Designing a minibinder against the ribonuclease P protein

The target is the ribonuclease P protein component from Thermodesulfobacteriota.

Target sequence: MNRQTLRPWERIRNSADFTRCFKAGKRKRLPGLTVVYAPNSRGYRRIGLSVGRRIGPAVKRNRVKRILREIFRRNKTIFPDGYDFVFVPREDFLEIKWEEHIRHLRDAFYSS

Starting binder sequence: QEEEEGELNDKERDQLVKIIFKAMKKMGLNYPLSEKEENKETIELIAVVLAELEEEKINLPEKAVKEQVKELVEIMNGFYLNLEEEEEEEEEEQ

The two are predicted to dock like this:
């Protein structure tokens, strides 16, 4: 069962690819979460994370990262295929329930 | 609502973002920055970006420029900090 892991190729780990999303992509400001996204040439979705010190100590940051990866992995149909998605959670990310984050993402991306 | 004149439209933001990343490269910033370095480098980066905008005769609200610079520095720090932590996690699992 691979529901709990992301494949290495599904992660944005190259700074050039990361910054390209900001240079050429679009932004969605959601409660507790900003998503920056741009088309890629890969034919599949990728996830990049920016989880900074303003979120809190490492335990909190790791929890935020785990939630975002799990949301992405388990709800791929929300996210258009062939795009890179960079998630930038804000300080209040954990104050919002997973179900609400998913609803906001669905409203922003799924209906087209 | 006209207070929103300090906000950038999509074209202005894209233009500014490119200038900010160019300035970051010129300054040779090594992410992630420490908390002390972040404040210092952000102030310096703002000055570089504003000078570049003036040279190119691009007129953007100074408040919006500062906010965008601060946001991108924080975003770059968060990206590289995450990469370091993921690498450490993978090594521990091996």
């Amino acid at each position: 069962m691979n529901r709990q892991t992301l494949r290495p190729w599904e992660r944005i780990r190259n700074s050039a690819d990361f910054t390209r999303c900001f240079k050429a992509g679009k932004r969605k400001r959601l409660p507790g979460l900003t998503v920056v996204y741009a088309p890629n040439s890969r034919g599949y979705r990728r996830i990049g994370l920016s989880v900074g010190r303003r979120i809190g100590p490492a335990v909190k940051r790791n929890r935020v990262k785990r939630i975002l990866r799990e949301i992405f992995r388990r709800n791929k149909t929300i996210f258009p295929d062939g795009y890179d998605f960079v998630f930038v959670p804000r300080e209040d990310f954990l104050e919002i329930k997973w179900e609400e984050h998913i609803r906001h993402l669905r409203d922003a991306f799924y209906s087209s | 609502q006209e207070e929103e004149e300090g906000e950038l439209n999509d074209k202005e933001r894209d233009q500014l973002v490119k200038i900010i990343f160019k300035a970051m490269k010129k300054m040779g910033l090594n992410y992630p920055l420490s908390e002390k370095e972040e404040n210092k480098e952000t102030i310096e980066l703002i000055a570089v970006v504003l000078a570049e905008l003036e040279e190119e005769k691009i007129n953007l609200p100074e408040k919006a420029v500062k906010e965008q610079v601060k946001e991108l520095v924080e975003i770059m720090n968060g990206f590289y900090l995450n990469l370091e932590e993921e690498e450490e996690e993978e090594e521990e699992e091996q």

Every structure here is predicted, and every verdict on binding is computed from those structures rather than measured.

Is S34T deleterious to binding of the target?

Prediction: No, it is neutral. Serine and threonine, both small hydroxyl residues, only graze the target's Arg53 from this binder loop. The starting design remains the template, the running best on which each variant is built and against which it is judged.

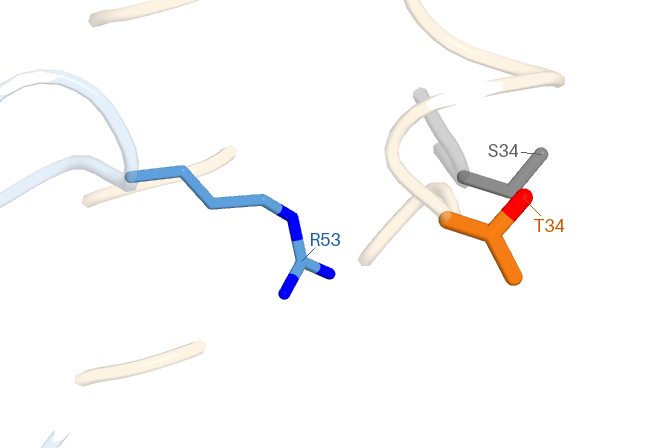
S34T beside target Arg53, with the old side chain in gray, the new one in orange and the target in blue. Throughout, dashed lines are the polar contacts of just the one model drawn; the text follows the consensus of the predictions, so the two can differ.

Quick sanity check on I75V+N82T+E86D: gain, loss, or wash?

Prediction: Gain. All three lie in binder helix 3. Val75 keeps isoleucine's contacts with target Phe18, Phe22 and Val88, and its backbone hydrogen bond to Ser50. Binder Thr82 still rests against target Lys65 but shifts its hydrogen bond from that residue to the backbone of Val51. Binder Asp86 forms salt bridges with target Lys65 and Arg69, where glutamate reached Arg11, Arg13 and Arg69. The compact side chains may seat the helix better, though none can be credited alone. All three enter the template.

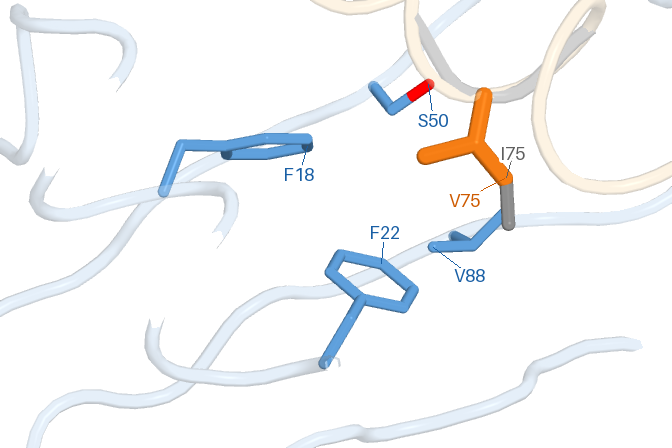
I75V among target Phe18, Phe22, Ser50 and Val88.

Does K57G weaken the interaction between the binder and the target?

Prediction: No, the interaction is essentially unaffected. Neither lysine nor glycine makes lasting contact with the target from this binder loop, which probably explains the tolerance. The template keeps Lys57.

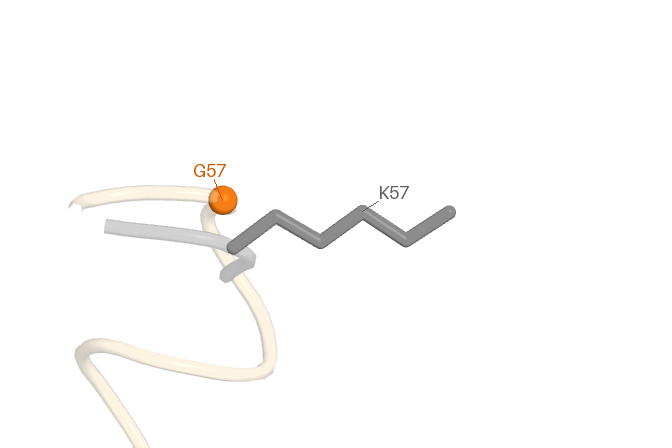
K57G, with no target residue near enough to draw.

Is F79Q+Y80L+L81V+E89V deleterious to binding?

Prediction: Yes, strongly so. In binder helix 3, Phe79 lies against target Arg13, Asn14, Ser15 and Phe18. Glutamine hydrogen-bonds to Ser15 and touches Phe18, Phe22 and Ser50, but leaves Arg13 and Asn14. Binder Leu80 loses tyrosine's hydrogen bond to target Ser15, Val81 gives up close packing with target Gly52 and Arg61, and Val89 finds no steady partner. Losing the Phe79 ring may matter, but this variant cannot separate the effects.

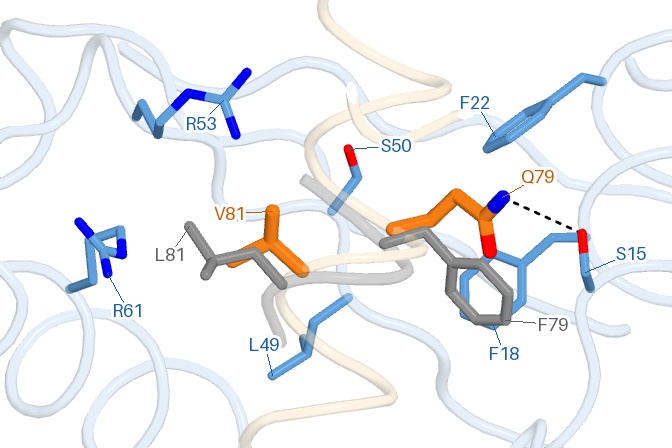
F79Q+L81V near target Ser15, Phe18, Phe22, Ser50 and Arg61.

Is S34Y+G78M+L81K a gain, a loss, or a wash?

Prediction: A large loss. In binder helix 3, Met78 presses against target Val51, Gly52 and Arg53, where glycine only skimmed the surface. Binder Lys81 replaces leucine's packing with a positive charge beside target Arg61, while Tyr34 in the binder loop has no stable contact. Crowding and charge repulsion are both plausible causes.

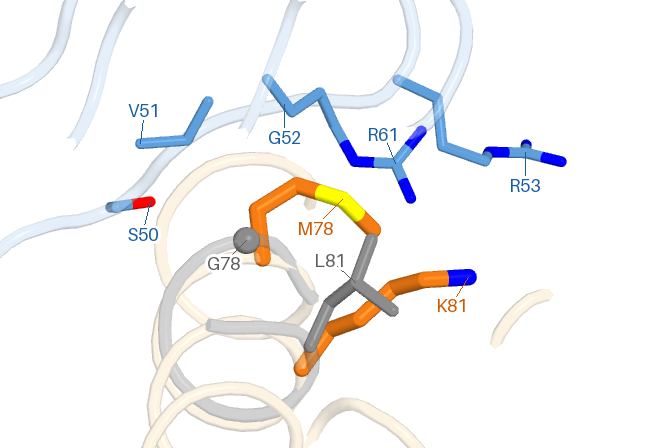
G78M+L81K beside target Val51, Gly52, Arg53 and Arg61.

Does E38W+E71N+F79L+D86L weaken the interaction?

Prediction: Yes, it weakens it greatly. Binder Asn71 loses the salt bridge to target Arg27, and Leu86 trades the bridges to target Lys65 and Arg69 for contact with Arg11. Of the target residues that phenylalanine covered, binder Leu79 retains only Phe18. Trp38, in a binder loop, merely brushes target Arg54. Lost charge pairing and thinner packing probably both contribute.

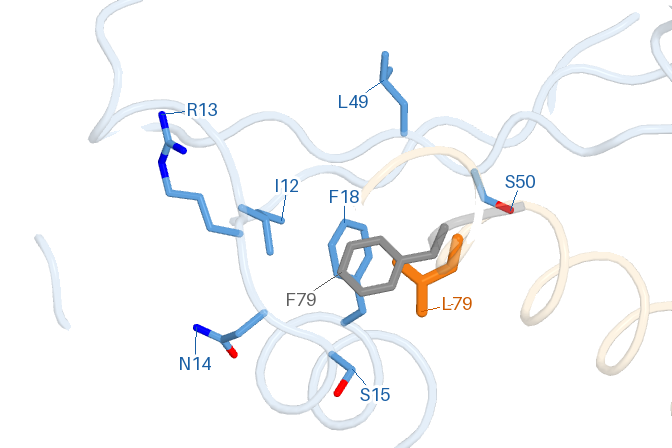
F79L with target Arg13, Asn14, Ser15, Phe18 and Ser50.

Is E5I+D14N+L81Q+E85D deleterious to binding of the target?

Prediction: No; it is advantageous. In binder helix 1, Asp14 had no steady partner, whereas Asn14 lies against target Lys23 and hydrogen-bonds to the backbone of Gly25. Binder Gln81 preserves contact with target Gly52 and Arg61, and Asp85 keeps the salt bridge to target Arg61 while dropping Lys65. Binder position 5 stays unengaged. Elsewhere, binder Glu38 pairs with target Arg53, and Gly78 regains a backbone hydrogen bond to target Val51 that the starting design had. The new anchor at Asn14 is a plausible contributor, though it is not isolated. All four substitutions carry forward.

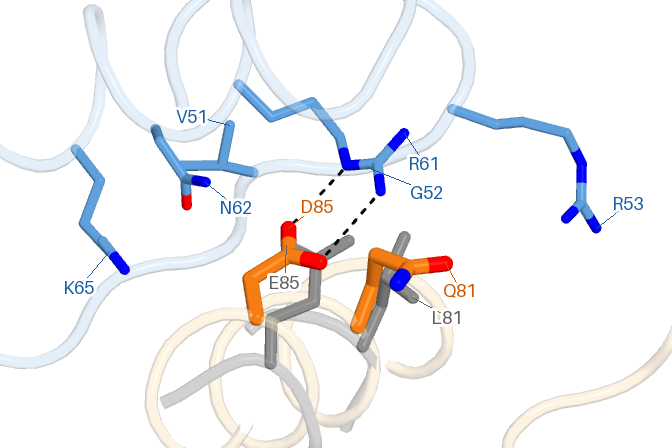
L81Q+E85D near target Gly52, Arg61 and Lys65.

Quick check on N14H+E35R+G78D: gain, loss, or wash?

Prediction: Wash. Binder His14 keeps asparagine's contacts and adds target Ala24, while binder Arg35 brings a like charge near target Arg53. Binder Asp78 loses the backbone hydrogen bond but lies along target Ser50, Val51 and Gly52. These effects may offset one another, and glycine is evidently not indispensable at position 78. The template is unchanged.

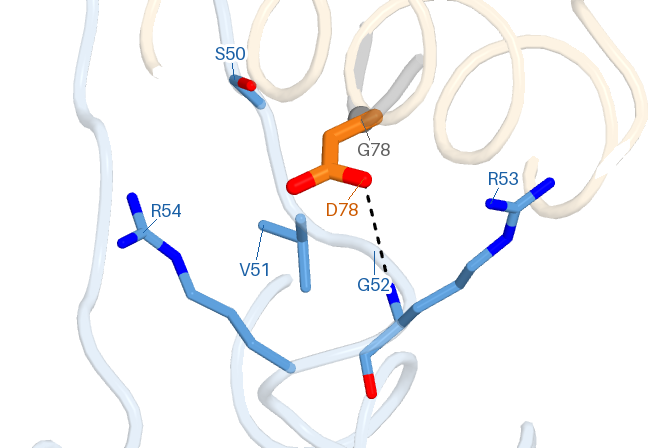
G78D alongside target Ser50, Val51 and Gly52.

Does R13E+E71R+G78A+D85A weaken the interaction between binder and target?

Prediction: Yes, severely. Binder Glu13 turns a like-charge encounter into salt bridges with target Arg27 and Arg29. However, binder Arg71 gives up the bridge to Arg27 and sits near the positive Arg29. Binder Ala85 loses the bridge to target Arg61, and Ala78 the backbone hydrogen bond to target Val51. The damage along helix 3 appears to outweigh any benefit in helix 1.

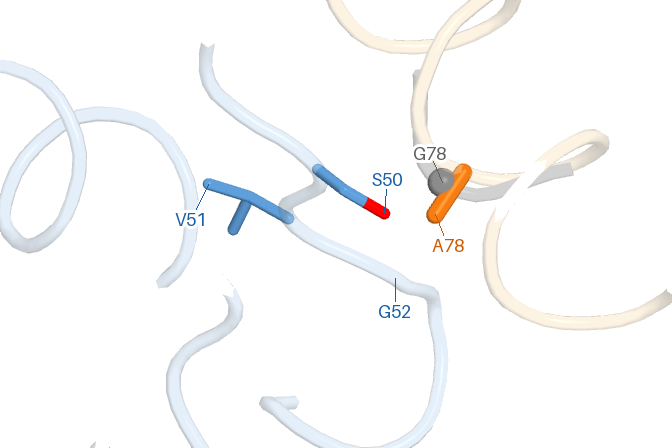
G78A beside target Ser50, Val51 and Gly52.

Is F79S deleterious to binding?

Prediction: Yes, deleterious. Binder Ser79 touches target Phe18 and Phe22 and makes a backbone hydrogen bond to Ser50, but no longer covers Arg13, Asn14 and Ser15. The binder's neighbouring Val75 and Met76 also lose contact with target Phe18. This single substitution isolates the value of Phe79, whose broad ring probably fills the site and steadies the packing around it.

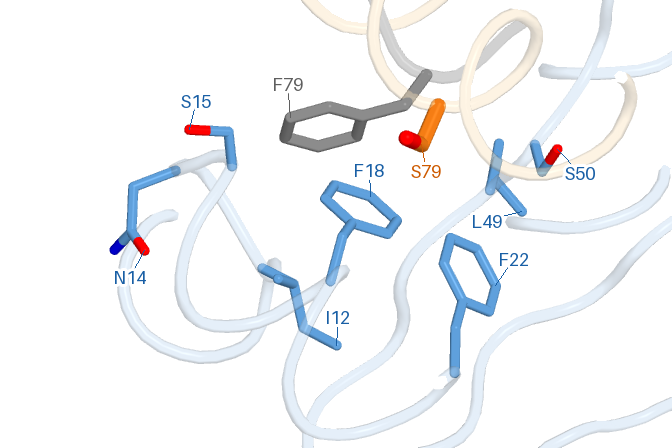
F79S among target Asn14, Ser15, Phe18, Phe22 and Ser50.

Is K22A a gain, a loss, or a wash?

Prediction: Wash. This position in binder helix 1 has no lasting target contact as either residue. Binder Leu33 and Glu38 lose their links to target Arg53 at no evident cost, suggesting that those loop contacts matter little. The template keeps Lys22.

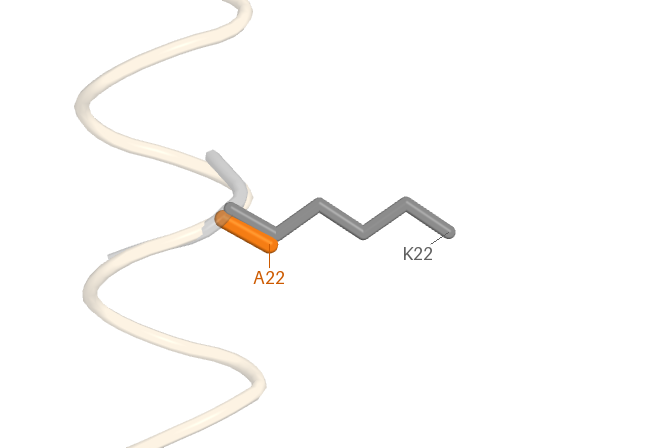
K22A, with no target residue within drawing range.

Does E35D+V75A+F79T weaken the interaction?

Prediction: Yes, it weakens it. Binder Ala75 still meets target Phe22 and Val88 but falls short of Phe18. Binder Thr79 touches target Phe18, Phe22 and Ser50 while leaving Arg13, Asn14 and Ser15, much as serine did. Binder position 35 only grazes target Arg53 with either acid, so reduced hydrophobic bulk in helix 3 is the likelier cause.

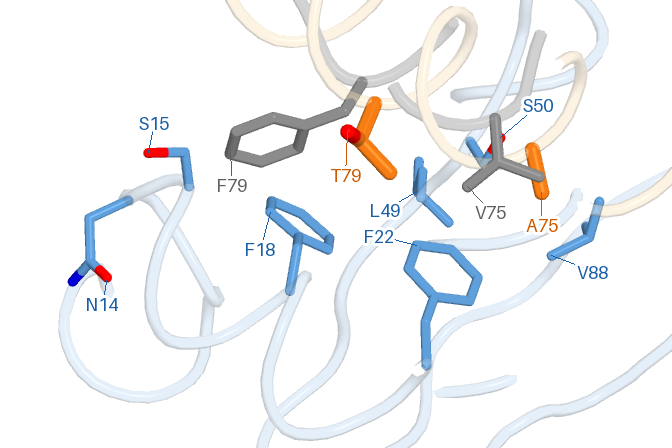
V75A+F79T with target Asn14, Ser15, Phe18, Phe22 and Val88.

Is N14T+V17Q+F21D deleterious to binding of the target?

Prediction: Yes, deleterious. All three sit in binder helix 1. Thr14 loses asparagine's hold on target Lys23 and Gly25, and Gln17 keeps target Lys23 but not Phe22. Binder Phe21 spanned target Thr19, Phe22 and Lys23, whereas aspartate engages none of them. A short, charged side chain seems a poor substitute for the ring, although its share of the loss is unknown.

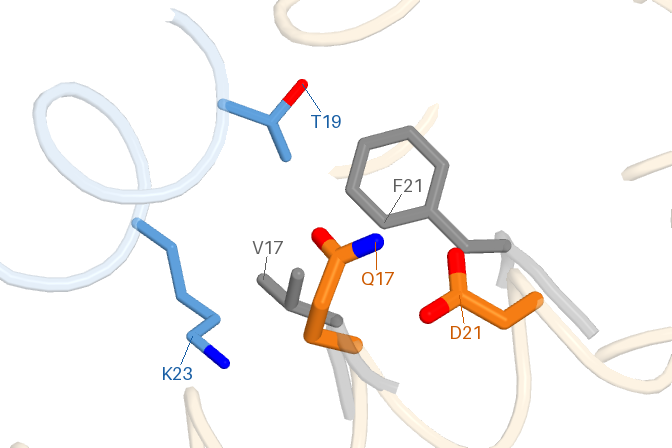
V17Q+F21D near target Thr19 and Lys23, with the old binder laid onto the new pose.

Quick sanity check on V17A: gain, loss, or wash?

Prediction: Gain. Binder Val17 touched target Phe22 and Lys23, and alanine keeps only Phe22. Binder Asp10 now meets target Lys26, while the links from binder Leu33 and Glu38 to target Arg53 disappear. A smaller nonpolar side chain may let helix 1 settle more comfortably, but the contacts alone do not explain the gain. Ala17 joins the template.

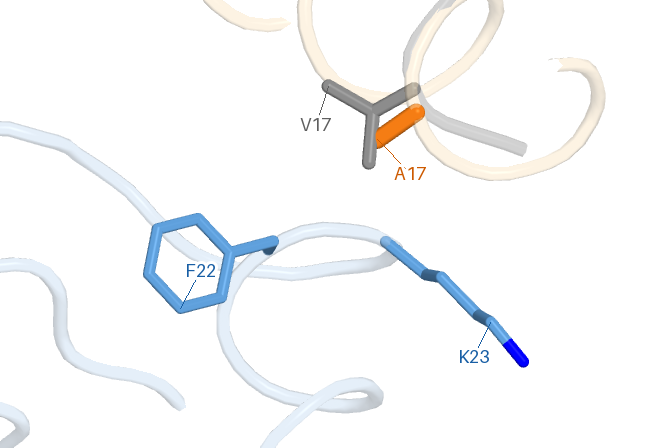
V17A beside target Phe22 and Lys23.

Does R13Y weaken the interaction between the binder and the target?

Prediction: No, it is essentially unaffected. In binder helix 1, tyrosine rests against target Arg27 as arginine did, without the like charge, and binder Asp10 gains a salt bridge to that residue. The contacts do not reveal why this brings no benefit. The template keeps Arg13.

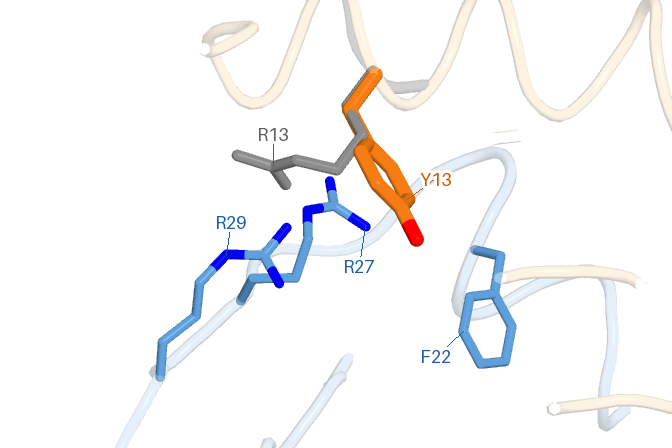
R13Y near target Phe22, Arg27 and Arg29.

Is K18Y+G78Y+F79K+D85W deleterious to binding?

Prediction: Yes, highly deleterious. The variant cannot be placed reliably on the target, so its contacts are unknown. In the template, Lys18 touches target Lys23, Gly78 bonds to target Val51, Phe79 covers the patch around target Phe18, and Asp85 pairs with target Arg61. Added bulk, a lost ring and a lost acid could each disrupt this arrangement.

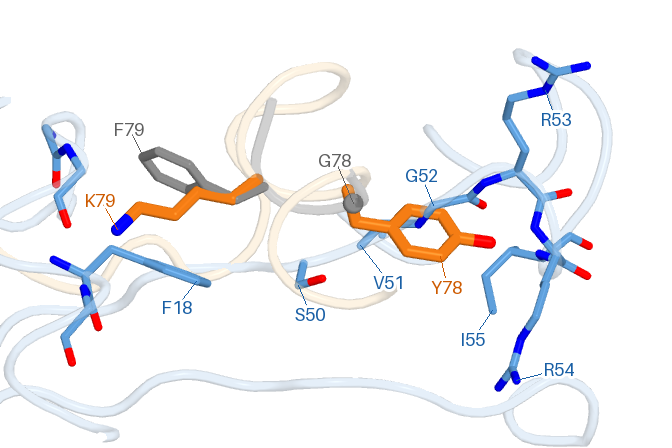
G78Y+F79K laid onto the earlier design's pose, near target Ser15, Phe18, Val51 and Gly52.

Is A17D+F21T+D85Q+D86K a gain, a loss, or a wash?

Prediction: A large loss. The modelled placement is too uncertain to read contacts from. The template's Ala17 and Phe21 both meet target Phe22, while its Asp85 and Asp86 together pair with target Arg61, Arg11, Lys65 and Arg69. Making the first patch polar and the second positive probably undermines both. The template stands.

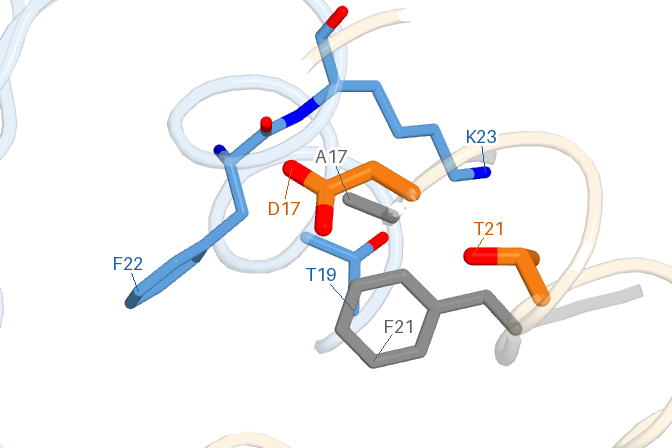
A17D+F21T laid onto the earlier design's pose, beside target Thr19, Phe22 and Lys23.

The best design overall carries E5I+D14N+V17A+I75V+L81Q+N82T+E85D+E86D. It is predicted to bind far better than the start, with a confidently modelled interface.

Final binder sequence: QEEEIGELNDKERNQLAKIIFKAMKKMGLNYPLSEKEENKETIELIAVVLAELEEEKINLPEKAVKEQVKELVEVMNGFYQTLEDDEEEEEEEQ

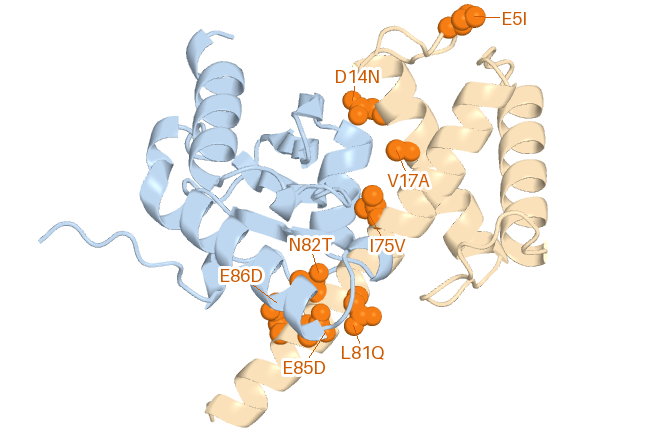
The final complex, with the target in pale blue, the binder in pale orange and side chains that differ from the start as orange spheres.

For this target, the predictions favor a hydrophobic core around its Phe18 and Phe22, flanked by acids. Binder Phe79 has the most direct support, since every variant replacing it fares worse, including a single substitution. The binder's Leu72, Val75, Met76 and aromatic Phe21 complete the core, with small Ala17 preferred over valine.

Around that core, the favored designs hydrogen-bond to the target backbone through polar Asn14 and Thr82 and the backbone of Gly78. They also place acids at binder positions 74, 85, 86, 89 and 90, facing the target's arginines and Lys65. Short aspartates serve well at 85 and 86.

The predictions argue against shrinking binder Phe79. On evidence from combined substitutions only, they also disfavor polar replacements at binder positions 17 and 21, bulky side chains at 78, positive charges at 71, 81 or 86, and removal of the acids at 85 and 86. The single substitutions tried at binder positions 13, 22, 34 and 57 make little predicted difference.